Redesigning a nanobody against a bacterial immunity protein 45 domain

The target is a bacterial immunity protein 45 domain-containing protein.

Target sequence: MKLIDLNKNIERGAILRCKGKYPYEDYVDFMVIEQQKQYSLLVASGYKAGLTFVHLPQESIPKDNEGYAIDIEWLKLNWNKWGYIDCPIDEVHIIYKDPPNHFYDS

Starting nanobody, numbered sequentially along the chain: EVQLVESGGGLVQPGGSLRLSCAASGFPFNFITMSWVRQAPGKGLEWVADINPDGNGTYYVDSVKGRFTISRDNAKKSLYLQMNSLRAEDTAVYYCARDAFFSSSLDYFGHRGQGTLVTVSS

The two are predicted to dock like this:
Amino acid sequence: MKLIDLNKNIERGAILRCKGKYPYEDYVDFMVIEQQKQYSLLVASGYKAGLTFVHLPQESIPKDNEGYAIDIEWLKLNWNKWGYIDCPIDEVHIIYKDPPNHFYDS
Amino acid sequence: EVQLVESGGGLVQPGGSLRLSCAASGFPFNFITMSWVRQAPGKGLEWVADINPDGNGTYYVDSVKGRFTISRDNAKKSLYLQMNSLRAEDTAVYYCARDAFFSSSLDYFGHRGQGTLVTVSS
């Protein structure tokens, strides 16, 4: 689904799928990861997979919600500073993979 | 405003070394992966190296592995490229860039510097 159509906060492990420009491939995936109470976007596809793209600031974290990594409204407003801006936000897709014992926050 | 200023280029013989510097301002440098890219005369842009925000993850294009070292100093908001064992094919204008903004489009205003020329010649 498109990121701009999401109406809930983003969980750790979610993938943001973007159209890429060189040096990325035609598409690039960014996974939301946690390191020591900090959330980051990690490149999850292609030659540069494993690269930390950006550390997100504390303002990105919802104040009232356990289990969420990123406030969705914060991300929508701040994509042009903190996101992969070679892909416009209205072209970004969010993808969850459902591993064994996946946790739902409902 | 975003500013990136490269320096340290020059003329060097094959097998020589140079250290490039980039002074950054106007953006959250410490939180963002930084890149070196280069453009040889008459060629397109080529990505050279990345360094993650903490400085503990580096990535290189295969042609420079073992010869070039990217580093950063977050206190000084500075990015570096140590280039050893230089070859004629390393001749290029070198740019520092935010990884997110490597584009030839005019819409990506102010996201790389003017570059610094490295010439490797006998």

All structures and binding outcomes here are computational predictions, not measurements.

Design 1. The binder receives two replacements, D50->R/Y108->D. In CDR2, D50 forms a salt bridge with target K48 and rests against L51, while Y108 in CDR3 touches target I85. This variant is predicted to bind far less avidly than the starting nanobody, which remains the baseline. It cannot be placed reliably on the target. Arginine would put a positive charge beside the target's lysine, a plausible cause, although losing the tyrosine may also matter.

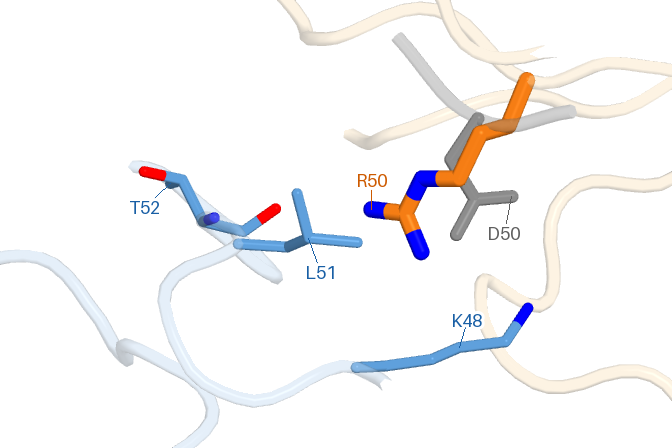
D50->R with the old side chain in gray, the new one in orange and target K48, L51 and T52 in blue. In every panel, a dashed line is a polar contact in that particular model; some don't hold up in repeat predictions, and the text doesn't count them.

Design 2. D54->N changes a CDR2 aspartate that lies against target H55 and hydrogen bonds to it. The variant is predicted to be a worse binder than the baseline and is dropped. Its position on the target is uncertain. Asparagine has nearly the same shape but no charge, which suggests that the histidine prefers a carboxylate as its partner.

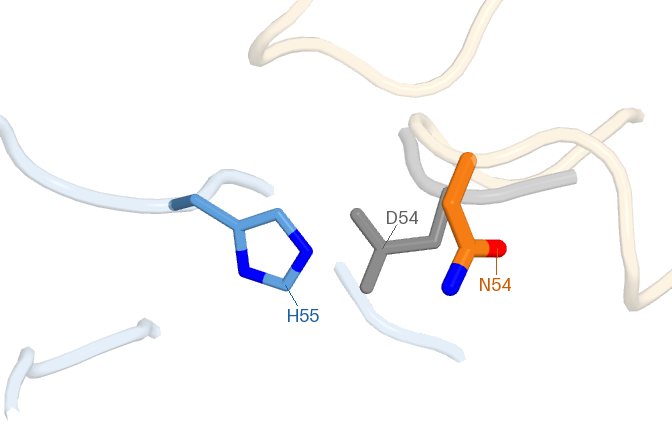
D54->N beside target H55.

Design 3. N52->D makes the opposite swap nearby in CDR2, at an asparagine that only grazes target T52. The replacement is predicted to be favorable for binding and joins the baseline. The aspartate makes the same marginal contact, so the contacts do not explain the gain. The added charge may act at longer range or help set the shape of the loop.

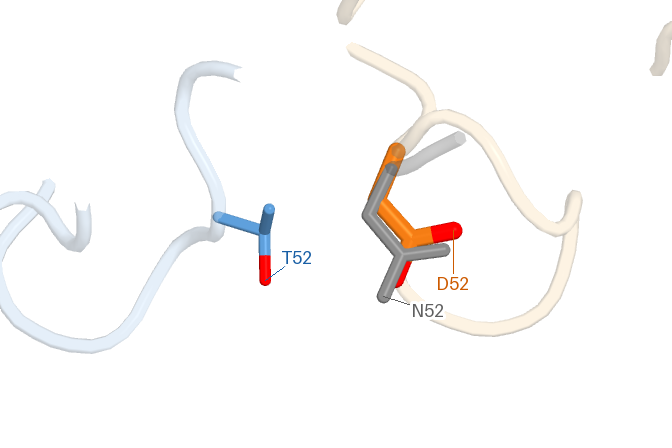
N52->D beside target T52.

Design 4. D54->K/F101->H alters the binder's hydrogen-bond partner for target H55, along with a CDR3 phenylalanine that in this baseline touches target F53, Y84 and I85. This binder is expected to bind less avidly than the baseline, and neither replacement is kept. K54 still reaches target H55 but makes no hydrogen bond, and H101 retains only target I85. The backbone of binder Y60 also loses its hydrogen bond to target Y47. Lost polar bonds and reduced hydrophobic contact could both contribute.

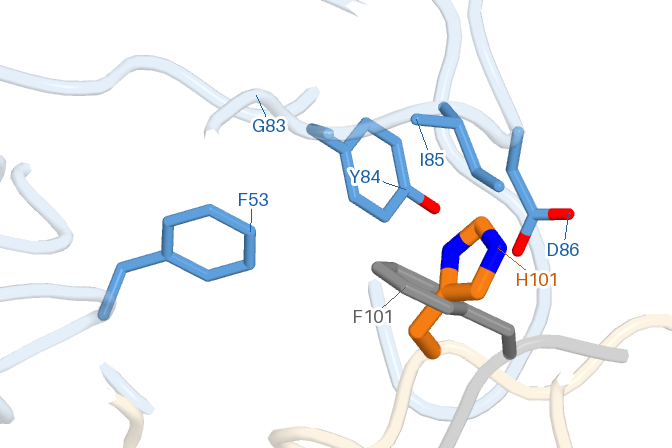
F101->H with target F53, Y84, I85 and D86.

Design 5. T33->W/L106->V pairs a CDR1 change with one in CDR3. T33 hydrogen bonds to the backbone of target T52 and F53, pairs its own backbone with that of F53 and leans on the same residue. Binder L106 has no lasting contact. The pair is predicted to leave the nanobody binding less tightly, so the baseline stands. No dependable binding mode emerges. Tryptophan may be too bulky so close to the target's strand, though this design cannot separate the two changes.

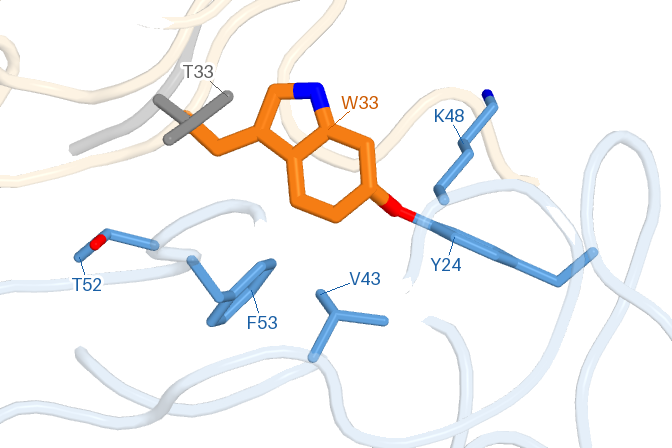
T33->W among target Y24, V43, K48, T52 and F53.

Design 6. F31->H/D50->E/D54->A changes three interface residues. Binder F31 makes a backbone-to-backbone hydrogen bond with target H55 and touches H55 and W82. D50 supplies the salt bridge to target K48, and D54 bonds to target H55. Predicted binding deteriorates, and the variant is set aside. The model gives no clear placement. Histidine is less hydrophobic than phenylalanine, glutamate holds its charge farther out and alanine has no side-chain hydrogen bond to offer, so any of the three could be responsible.

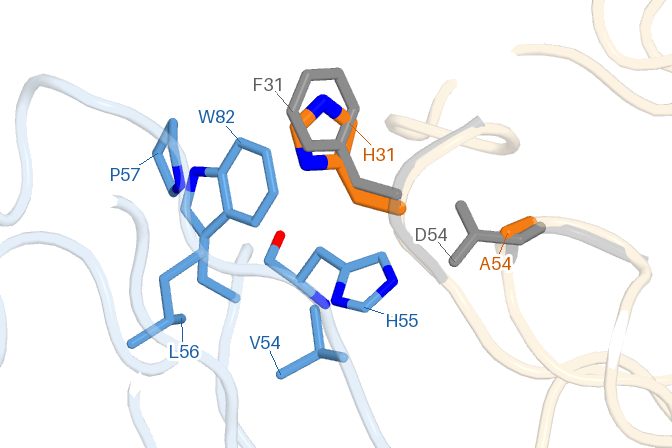
F31->H and D54->A with target V54, H55, L56, P57 and W82.

Design 7. P53->S/S103->R replaces a CDR2 proline seated against target T52 and H55, and a CDR3 serine at the fringe of target K21 and D86. The variant is predicted to bind less avidly than the baseline and is not carried forward. Its new contacts cannot be assigned with confidence. Losing the proline could remove a snug contact and loosen CDR2, but the arginine's share is unknown.

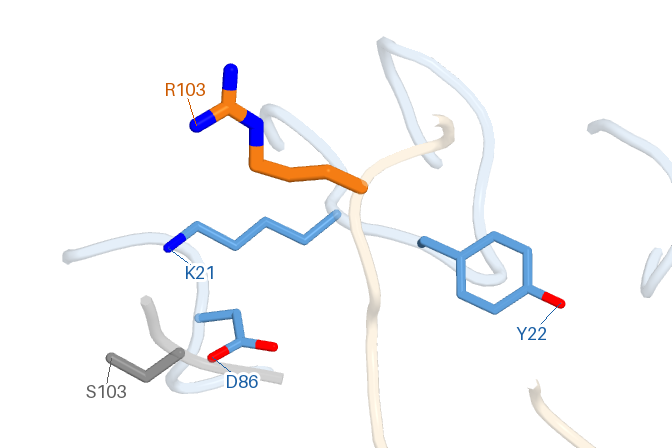
S103->R, overlaid on the baseline's pose, near target K21, Y22 and D86.

Design 8. D54->G/S104->T/F109->Y changes the aspartate at target H55 and two peripheral CDR3 residues: S104 brushes target K21, and F109 brushes target I85. The result is predicted to be a worse binder, leaving the baseline unchanged. None of the new residues keeps a consistent hold on the target, and binder Y60 loses its backbone bond to target Y47. Removing D54 is a reasonable suspect, given the result with asparagine alone.

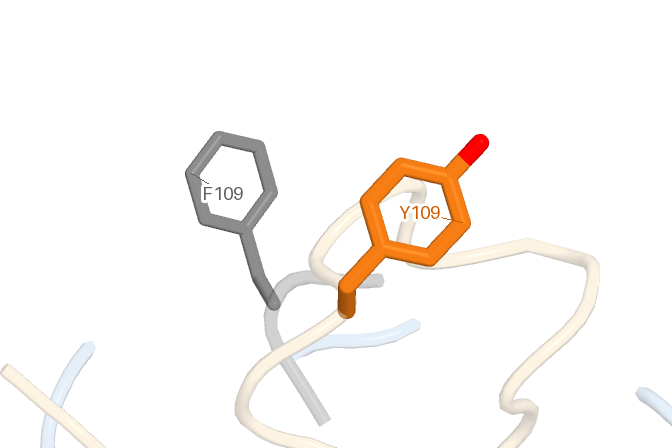
F109->Y, with the baseline binder overlaid on the new pose and no target residue near enough to draw.

Design 9. D99->N/S103->R makes CDR3 more positive. In the current baseline, D99 lies against target F53, while S103 just reaches target K21 and D86. The pair is computed to be favorable for binding and becomes part of the baseline. N99 stays against target F53, and R103 only skims target K21, so the contacts reveal little. A neutral amide may be easier than a charge to bury beside an aromatic ring, but neither replacement is tested alone.

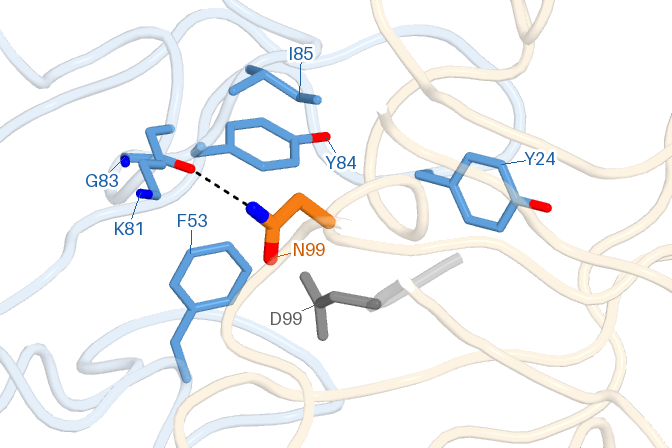
D99->N with target Y24, F53, K81, Y84 and I85.

Design 10. N99->F/F101->W enlarges two CDR3 residues that both touch target F53. This binder is expected to bind about as avidly as the baseline, which is retained. F99 now meets target F30, V43, K48, L51, F53 and Y84, while W101 meets target V28, V43, G46, K48 and Y84. Binder Y59 loses contact with target K48. The cost of fitting in the larger rings may cancel the benefit of the surface they cover.

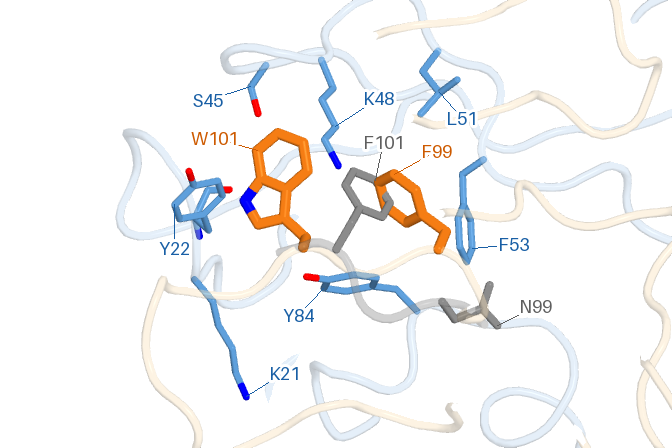
N99->F and F101->W with target Y22, K48, L51, F53 and Y84.

Design 11. In D52->R/R98->K/S105->T, the old D52 lightly touches target L51 and T52, R98 grazes target K81, and S105 has no regular partner. These replacements are predicted to leave the nanobody binding far less tightly, and they are discarded. The complex has no reliable arrangement, and such faint original contacts do not explain so large a loss. Charge reversal at binder position 52 is one candidate, consistent with the earlier predicted gain from aspartate there.

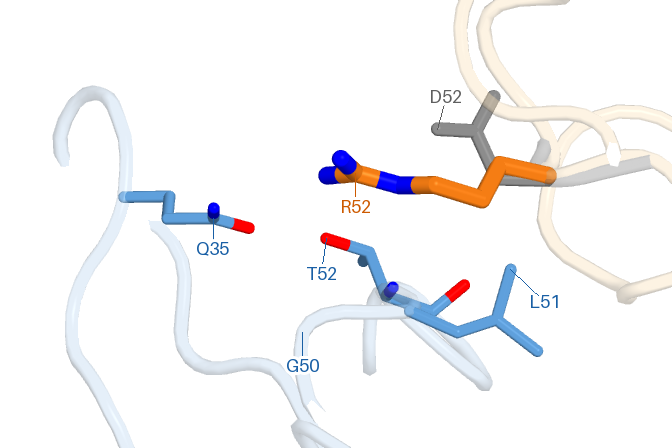
D52->R, overlaid on the baseline's pose, near target Q35, G50, L51 and T52.

Design 12. P28->A/P53->T replaces two binder prolines, P28 against target W82 and P53 against target T52 and H55. Modelled binding weakens, so both prolines stay. A28 no longer holds on to the target. T53 touches target H55 and hydrogen bonds to it, but binder D54 loses its own bond to that histidine. Binder F31 gains contact with target P57. Trading one hydrogen bond for another may do little to repay the loss of two rigid, well-seated rings.

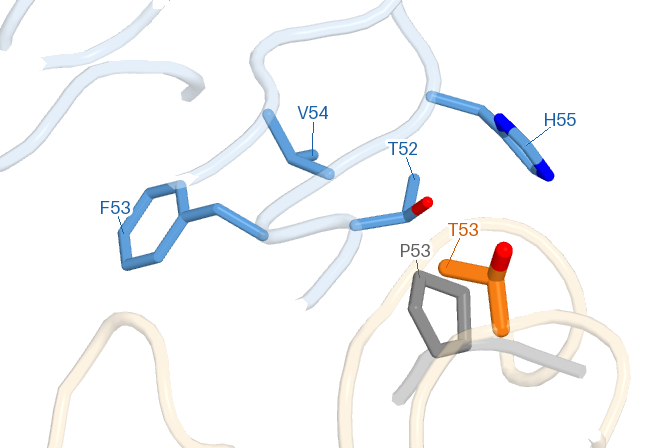
P53->T along target T52, F53, V54 and H55.

Design 13. T33->I/D50->Q/G57->K centers on the target's K48 to F53 stretch. Binder T33 bonds to the backbone there and touches target L51 and F53, D50 pairs with target K48, and G57 sits at the edge of target L51. The variant is expected to bind far less avidly than the baseline and is rejected. No trustworthy complex is obtained. Glutamine cannot form the salt bridge, and isoleucine and lysine both add bulk, so several penalties may combine.

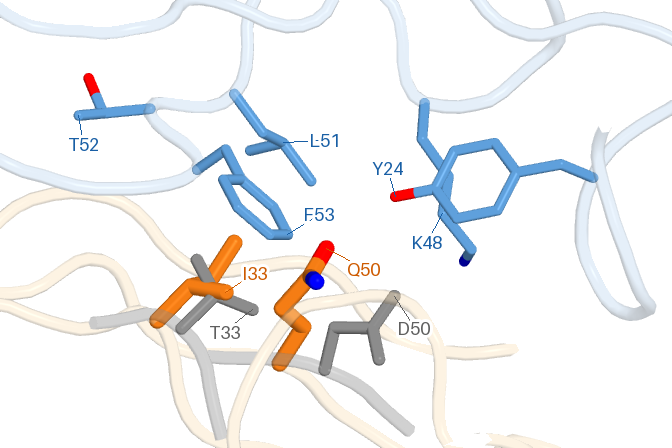
T33->I and D50->Q with target Y24, K48, L51, T52 and F53.

Design 14. T33->W now comes alone, replacing the threonine that touches target L51 and F53 and bonds to the backbone of T52 and F53. The variant is predicted to be a far worse binder, and the baseline keeps its threonine. W33 contacts target K48, L51 and F53, but the hydrogen bonds disappear and the nanobody shifts. Binder W47 loses contact with target Y47, and binder Y59 with target L51. The large ring apparently pries the binder out of its close fit with the strand.

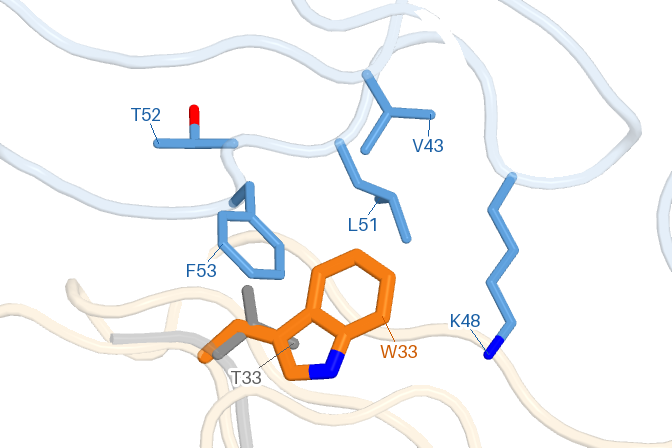
T33->W among target V43, K48, L51, T52 and F53.

Design 15. G110->A/H111->D changes the end of CDR3, where neither residue consistently touches the target. This binder is expected to bind less avidly than the baseline and is not kept. The new residues make no lasting contact either, so the contacts offer no explanation. An indirect effect on the loop's shape or charge is possible.

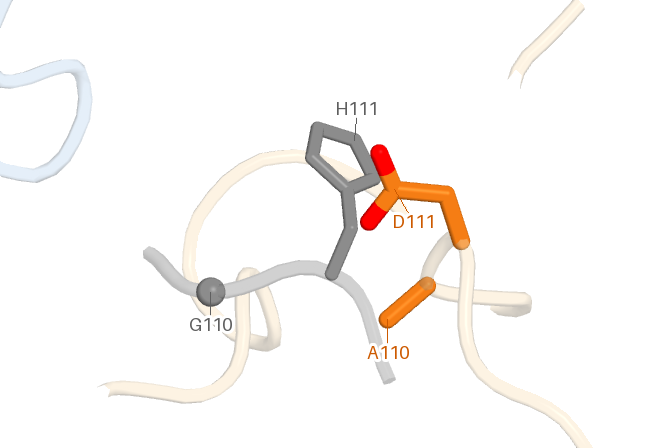
G110->A and H111->D, with the baseline binder overlaid on the new pose and no target residue near enough to draw.

Design 16. T33->Y/F101->D replaces two binder residues that touch target F53, with T33 also contacting target L51 and bonding to the backbone of T52 and F53. Predicted binding deteriorates, and the baseline holds. Y33 keeps the contact and backbone pairing with target F53 but loses the threonine's other interactions, while binder Y59 gains contact with target Y47. D101 lies against target I85, close to the negative charge of target D86. That repulsion, crowding by the tyrosine or both could explain the result.

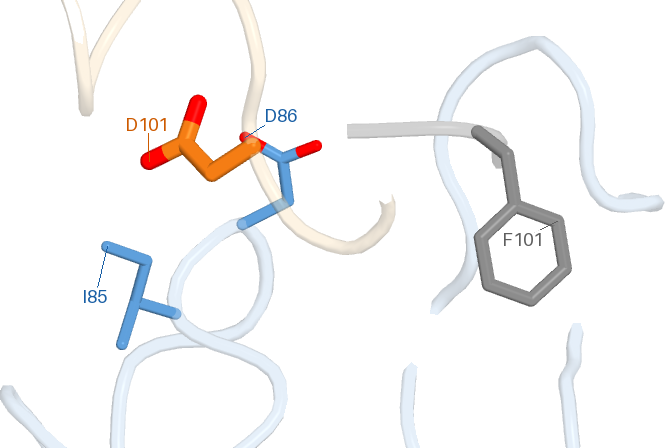
F101->D near target I85 and D86, with the baseline binder overlaid on the new pose.

Design 17. I32->F/T33->A/Y108->S changes two CDR1 neighbors and one CDR3 residue. I32 only skims target F53 and V54, T33 makes its backbone bonds and touches target L51 and F53, and Y108 has no stable contact in this baseline. The combination is predicted to leave the nanobody binding more tightly, and it becomes the baseline. F32 settles against target V54 and W82. A33 gives up the threonine's side-chain hydrogen bonds but still touches target L51 and F53 and keeps the backbone pairing, while S108 remains without a partner. Binder F31 gains target P57, and binder Y59 trades contact with target K48 for a hydrogen bond to the backbone of target G50. A larger residue at 32 beside a smaller one at 33 may seat CDR1 better, though no single replacement can take the credit.

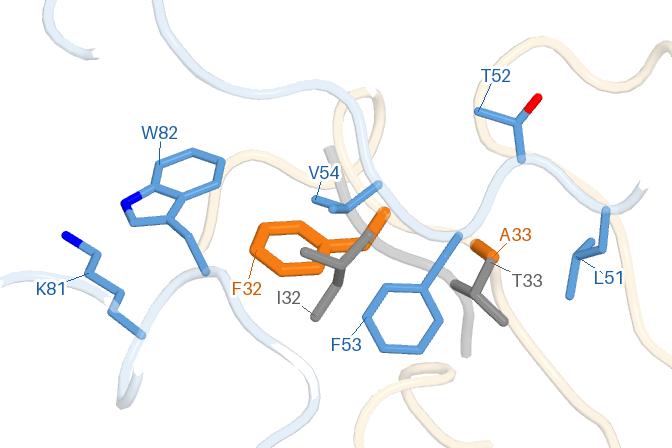
I32->F and T33->A with target L51, T52, F53, V54, K81 and W82.

Design 17 is the best overall and is predicted to bind far better than the starting nanobody, with a confidently modelled interface. It carries I32->F/T33->A/N52->D/D99->N/S103->R/Y108->S.

Final sequence: EVQLVESGGGLVQPGGSLRLSCAASGFPFNFFAMSWVRQAPGKGLEWVADIDPDGNGTYYVDSVKGRFTISRDNAKKSLYLQMNSLRAEDTAVYYCARNAFFRSSLDSFGHRGQGTLVTVSS

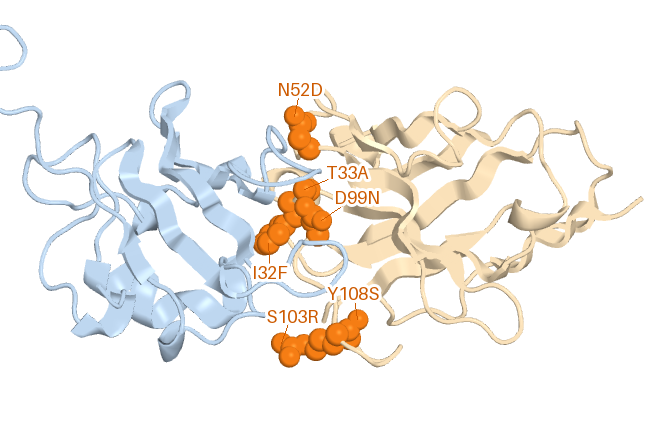
The final complex, with the target in pale blue, the binder in pale orange and side chains that differ from the start as orange spheres.

The predictions favor a binder whose CDR1 lies close along the target's F53 to H55 strand, with backbone hydrogen bonds from binder positions 31 and 33. Phenylalanines at 31 and 32, together with P28, cover target W82 and its neighbors. Position 33 appears to need a small side chain such as alanine or threonine. Tryptophan there is strongly disfavored, and the designs containing isoleucine or tyrosine also fare worse.

In CDR2, the predictions favor aspartates at 50, 52 and 54 and a proline at 53. D50 pairs with target K48 and D54 with target H55, while D52 helps without an obvious partner. Binder W47, Y59, Y60, D62 and F102, none of them varied, complete the interface against the target loops around Y22 and Y47 to L51. In CDR3, neutral N99 is favored in combination with R103, and larger aromatics at 99 and 101 add contact without a predicted gain. The changes to avoid, on these predictions, are bulk at 33, loss or reversal of the CDR2 negative charges, removal of the two interface prolines and, more tentatively, a polar or acidic residue at 101.